# Side-chain choices in a minibinder for an ABM domain protein

A proline set within a helix, with small alanines nearby and charged residues at the edges, marks this site on an ABM domain-containing protein from Pseudomonadota. The starting minibinder has 73 residues and faces the site with its second and third helices.

Target sequence: MAKILISAQIDLDPAQREEALRTARPHIAAALAEKGCIHYDWSACAMNPARVNVFEEWESEDALAAHFRDPAYTGMRDHIGKFGITGAVSNKYRVDAEAPVYNAQGNASEAFD

Starting binder: SLADQFTDDQVREAFALIDAHRDELTPAGALLLDAYERKGKDDMDFARMVLDIFFDYFPGSPLADEVLAIPNQ

Predicted starting complex, target first:
Amino acid sequence: MAKILISAQIDLDPAQREEALRTARPHIAAALAEKGCIHYDWSACAMNPARVNVFEEWESEDALAAHFRDPAYTGMRDHIGKFGITGAVSNKYRVDAEAPVYNAQGNASEAFD
Amino acid sequence: SLADQFTDDQVREAFALIDAHRDELTPAGALLLDAYERKGKDDMDFARMVLDIFFDYFPGSPLADEVLAIPNQ
């Protein structure tokens, strides 16, 4: 099963963004505790005060499928929806290759080997 | 952080106390307890993070006050 990445952008009321993220932490903790969760982060976008960036990394498609049925997911969706959502874009990516950005010499490299 | 005042055993005691009051927890509180049970039992850094969130999310509740008192016992 391939690793799955998620990159999402959610726009909400900029006056409520800080509180939305502060009170989301129980849902974030629950997601981080799910089997197969490698990374799960909700953060304030530095360039847009209305925007939250979401990054997720799941060990497999099965782990992501379980997440969508988990109270962590449904609870977060209901929670964040209270804060004046004006738009959202969310994409998932099936990983076919993975390599560090910096090679053994400490230089940035686009190579995956 | 408040959870840094707890030994590992005191963290386990804290969550045992929270679990004893599970039927009184809000949905957010139940998620925190579940996060401890799923991951925090085997990862004390994560457990302390969850406990700090509990204190911030439920300030001044009788349960939170009782848990905060554990290191002083």

All structures here are predicted, and every verdict on binding is computed from their interfaces rather than measured. Mutations are always in the binder, and each variant is compared with its parent, the best design up to that point.

1. Lys39, in binder helix 2, rests against target Ala33, so what does Lys39Tyr do? The variant is a far poorer predicted binder, with no reliable placement on the target. A rigid aromatic ring may fit badly where a flexible lysine can adjust.

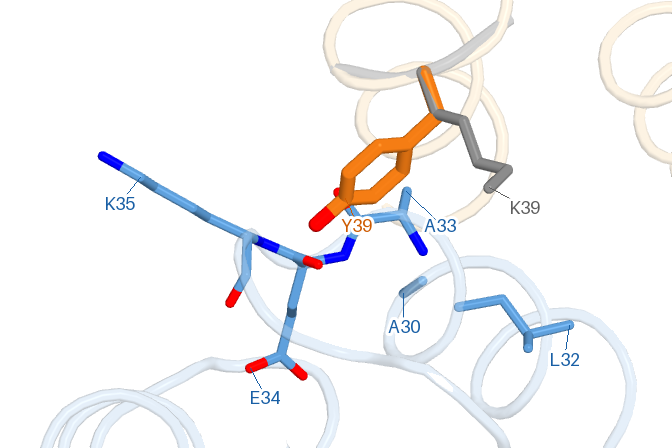
Lys39Tyr laid onto the parent's pose, with the old side chain gray, the new one orange, and target Ala30, Leu32, Ala33, Glu34 and Lys35 blue. Throughout, dashed lines are the polar contacts of just the one model drawn; the text goes by what most predictions agree on, which may be fewer bonds.

2. What happens when Ala28Val, at a contact with target Pro26, accompanies Lys39Gly, at the contact with target Ala33? The pair is predicted to impair binding. Val28 still meets the proline, but Gly39 only grazes the alanine. Losing the lysine's packing is a plausible cause, though neither mutation is tested alone.

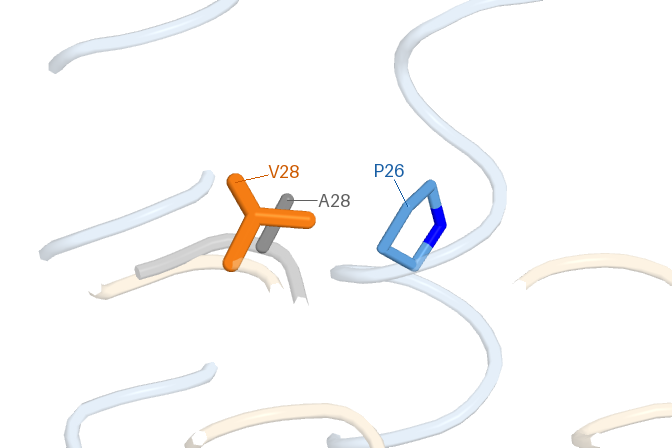
Ala28Val beside target Pro26.

3. Binder Ala35, in helix 2, lies against target Ala29. How does Ala35Ile fare? It comes out far behind in the prediction, and no dependable complex emerges. Two facing alanines let helices approach closely, so a branched isoleucine probably holds them apart.

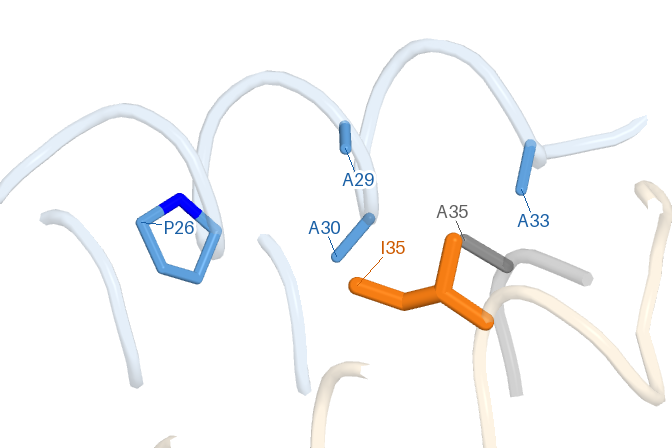
Ala35Ile with target Pro26, Ala29, Ala30 and Ala33.

4. What follows from Leu32Pro, which replaces a helix 2 residue touching target Pro26? This variant is predicted to bind worse. Pro32 keeps that contact, but binder Ala28 loses target Pro26 and binder Leu31 loses target Ala30. Proline lacks a backbone hydrogen-bond donor and may distort the helix enough to displace its neighbours.

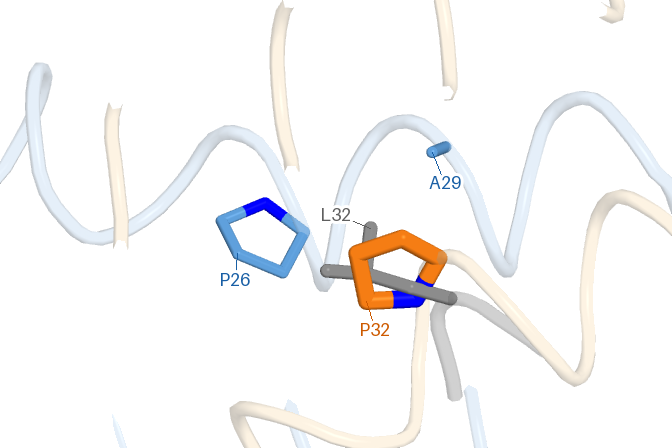
Leu32Pro near target Pro26 and Ala29.

5. How does Ala35Ile, opposite target Ala29, combine with Tyr57Thr, which removes a helix 3 ring lying on target Thr23 and Pro26? The result is a much poorer predicted binder whose position on the target is uncertain. Ala35Ile does this by itself, so the pair says little about Thr57.

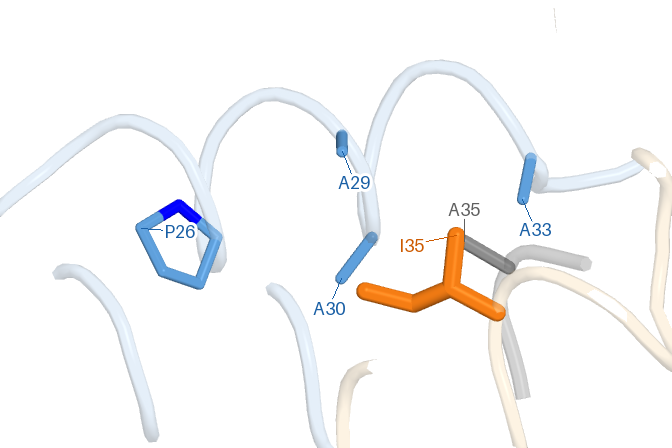
Ala35Ile, one of the paired mutations, with target Pro26, Ala29, Ala30 and Ala33.

6. Binder Asp19 in helix 1 and Asn72 in helix 4 make no consistent contact with the target. What do Asp19Glu and Asn72Arg bring? Predicted binding is essentially unchanged, and the parent stays. Neither new residue engages the target, presumably because both lie outside the binding face.

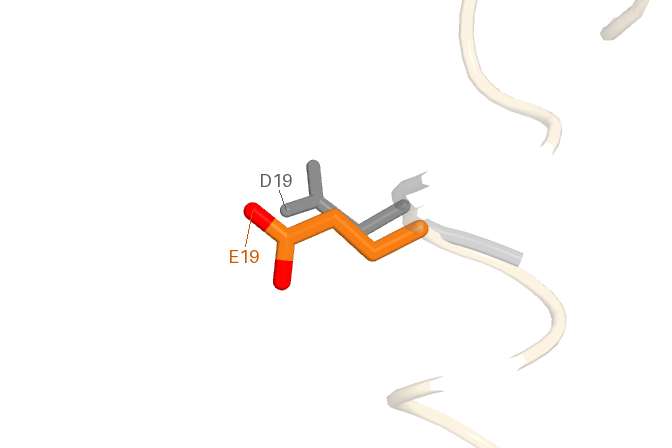
Asp19Glu, with no target residue near enough to draw.

7. Arg38, in binder helix 2, leans on target Ala33 and forms a salt bridge with target Asp70. What is the effect of Arg38Tyr? It is predicted to impair binding severely, leaving no trustworthy bound arrangement. Neutral tyrosine cannot replace the charge pair, and its ring may also be hard to accommodate.

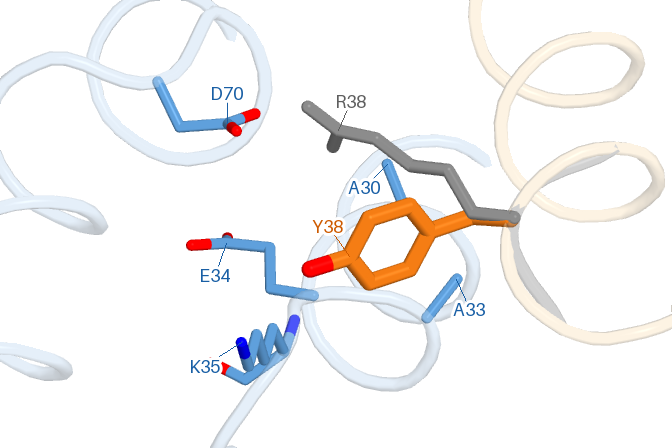
Arg38Tyr laid onto the parent's pose, near target Ala33, Glu34 and Asp70.

8. Binder Leu31 nestles among target His27, Ala30 and Pro71. What if Leu31Ser joins Lys39Tyr, at the target Ala33 contact? The variant is predicted to bind far worse and cannot be placed with confidence. Serine would probably give up nonpolar packing, but Lys39Tyr alone is already very damaging, so the serine's cost is unknown.

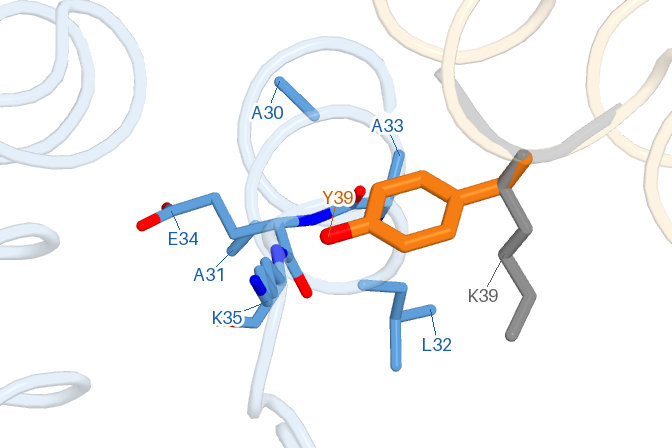
Lys39Tyr in the double variant, laid onto the parent's pose beside target Ala30 through Lys35.

9. What about Ala28Ser, facing target Pro26, with Leu31Phe, at the contact with target His27, Ala30 and Pro71? The prediction puts this variant about level with the parent, which is retained. Ser28 still touches target Pro26, while Phe31 keeps the leucine's partners and reaches Pro26 too. There seems to be room for a ring here, although opposing effects of the two mutations could cancel.

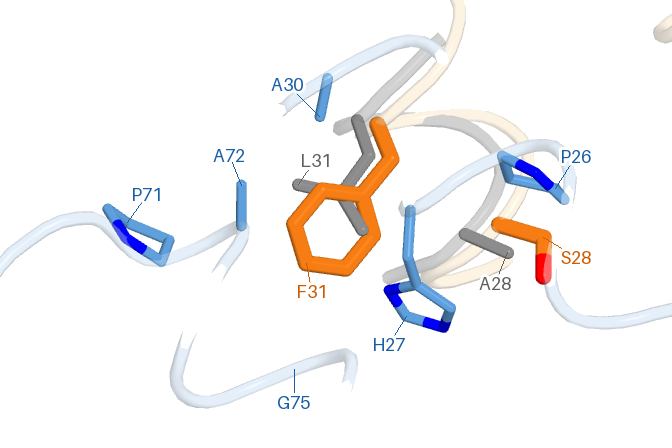
Leu31Phe and Ala28Ser with target Pro26, His27, Ala30 and Pro71.

10. Neither Pro27 nor Asp34, both in binder helix 2, touches the target steadily. How do Pro27Glu and Asp34Gln perform together? They are predicted to improve binding, and this variant becomes the parent. Glu27 brushes target His27 and Gly75, and Gln34 lightly meets target Ala30 and Asp70. Such faint contacts explain little. Removing a negative charge near Asp70 might help, as might replacing a helical proline, but neither mutation can take sole credit.

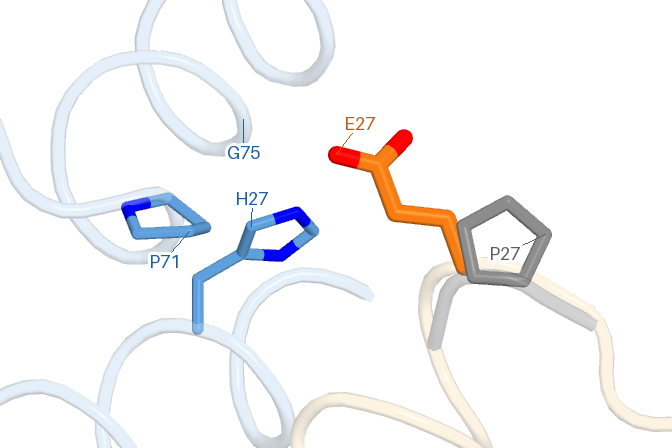
Pro27Glu near target His27, Pro71 and Gly75.

11. On this parent, what does Tyr57Thr do alone, given that the tyrosine covers target Thr23 and Pro26? It comes out ahead in the prediction and is carried forward. Thr57 loses the first contact and only skims the second, so added packing at this position cannot explain the gain. Perhaps the smaller side chain lets the rest of the interface settle more comfortably.

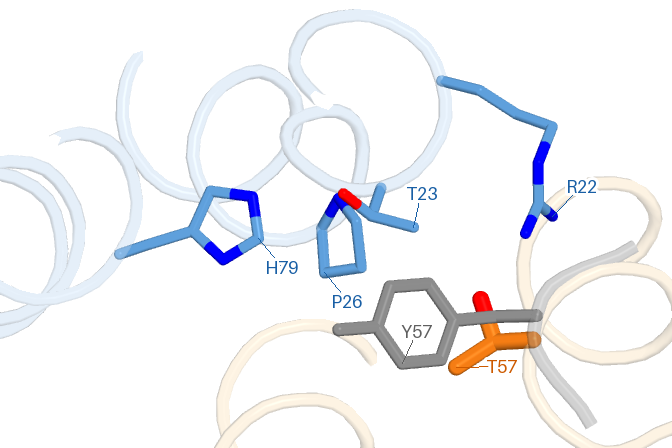
Tyr57Thr with target Arg22, Thr23, Pro26 and His79.

12. Asp56, in binder helix 3, forms a salt bridge with target Arg25. What comes of combining Asp56Glu with Lys39Tyr, opposite target Ala33? This is a far poorer predicted binder. Glu56 preserves the bridge and Tyr39 touches the alanine, but binder Arg38 no longer does. Given its earlier showing, the tyrosine is the likelier cause, though the longer acid may contribute.

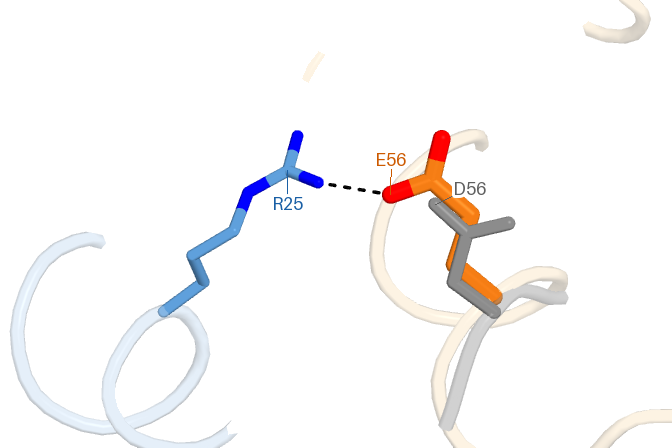
Asp56Glu beside target Arg25.

13. Binder Leu32 touches target Pro26, and Ile53 in helix 3 touches target Arg25 and Pro26. Where do Leu32Val and Ile53Ala leave the design? It falls behind in the prediction. Val32 retains the proline contact, Ala53 keeps only the arginine, and binder Arg38 slips off target Ala33. Binder Asp56 gains packing against target Arg25 and a backbone hydrogen bond to target Arg22, while binder Thr57 settles onto the proline. These additions apparently fail to compensate for the smaller nonpolar side chains.

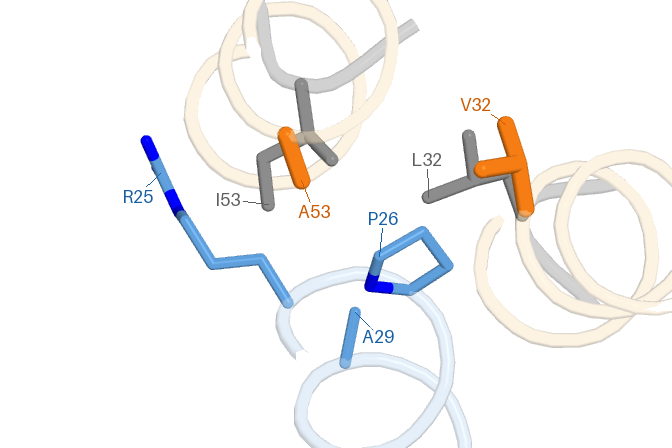
Ile53Ala and Leu32Val with target Arg25, Pro26 and Ala29.

14. In the current parent, Gln34 hydrogen-bonds to target Asp70, while binder Leu2 sits in a loop without a regular target partner. What do Leu2Tyr and Gln34Asp change? Predicted binding stays about the same, and neither is adopted. Neither new residue holds a target contact. The hydrogen bond therefore looks dispensable, hinting that Pro27Glu matters more in variant 10, although Tyr2 complicates the comparison.

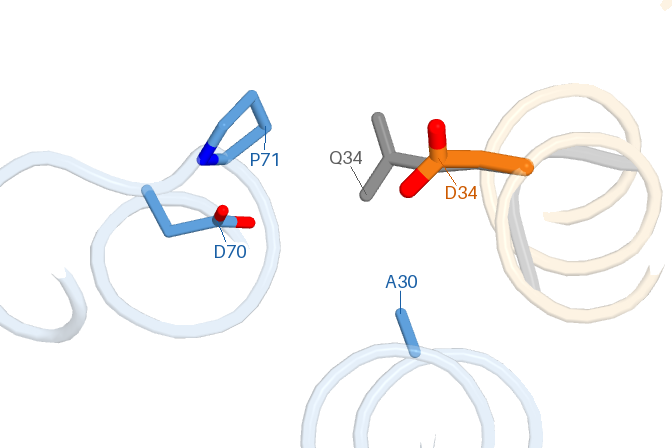
Gln34Asp near target Ala30, Asp70 and Pro71.

15. What results from Ala35Leu, at the contact with target Ala29, together with Ile53Pro, at the contact with target Arg25 and Pro26? The variant is predicted to bind much worse and finds no convincing position on the target. Leucine may crowd the close helix contact, as proposed for isoleucine, and proline may bend helix 3. Either could be responsible.

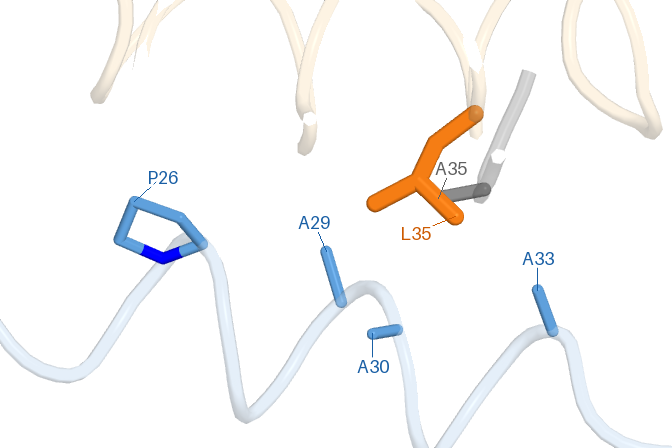
Ala35Leu with target Pro26, Ala29, Ala30 and Ala33.

16. How does the design respond to Asp56Trp, which replaces the salt-bridge partner of target Arg25? It comes out far behind in the prediction. Trp56 lies against the arginine, but the bridge is gone, binder Arg38 loses target Ala33, and binder Phe46 loses target Ala29. The missing charge and added bulk probably unsettle both binding helices.

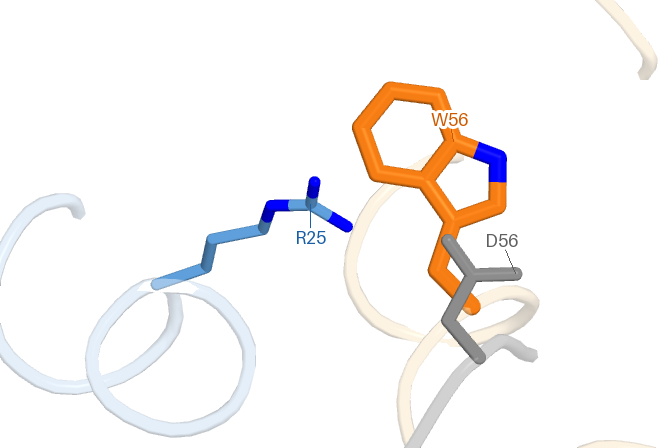
Asp56Trp beside target Arg25.

The best design overall is variant 11, which carries Pro27Glu, Asp34Gln and Tyr57Thr. It is a far better predicted binder than the start, and its interface is modelled with confidence.

Final binder: SLADQFTDDQVREAFALIDAHRDELTEAGALLLQAYERKGKDDMDFARMVLDIFFDTFPGSPLADEVLAIPNQ

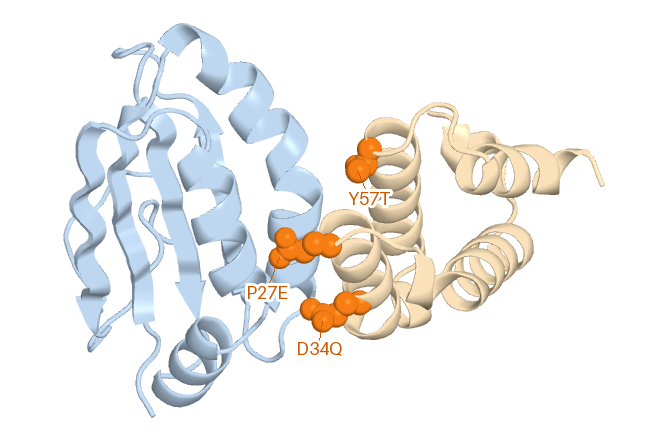
The final complex, with the target pale blue, the binder pale orange, and side chains that differ from the start as orange spheres.

For this target, the predictions favor a close nonpolar fit flanked by salt bridges. Binder Ala28, Leu31, Leu32 and Ile53 gather around target Pro26, with Leu31 also reaching target His27, Ala30 and Pro71. Binder Phe46, never varied, covers target Ala29, Leu32 and Ala33. At the edges, binder Arg38 pairs with target Asp70, and binder Asp56 with target Arg25.

Elsewhere on the binder, the predictions favor a small alanine at 35, a flexible lysine at 39, threonine over tyrosine at 57, and Glu27 with Gln34, though the glutamine appears replaceable. Phe31 with Ser28 is tolerated. They argue against bulk at 35, tyrosine at 38 or 39, tryptophan at 56 and proline at 32. On the weaker evidence of paired mutations, they also discourage proline at 53, shrinking 32 and 53 together, and combining Val28 with Gly39.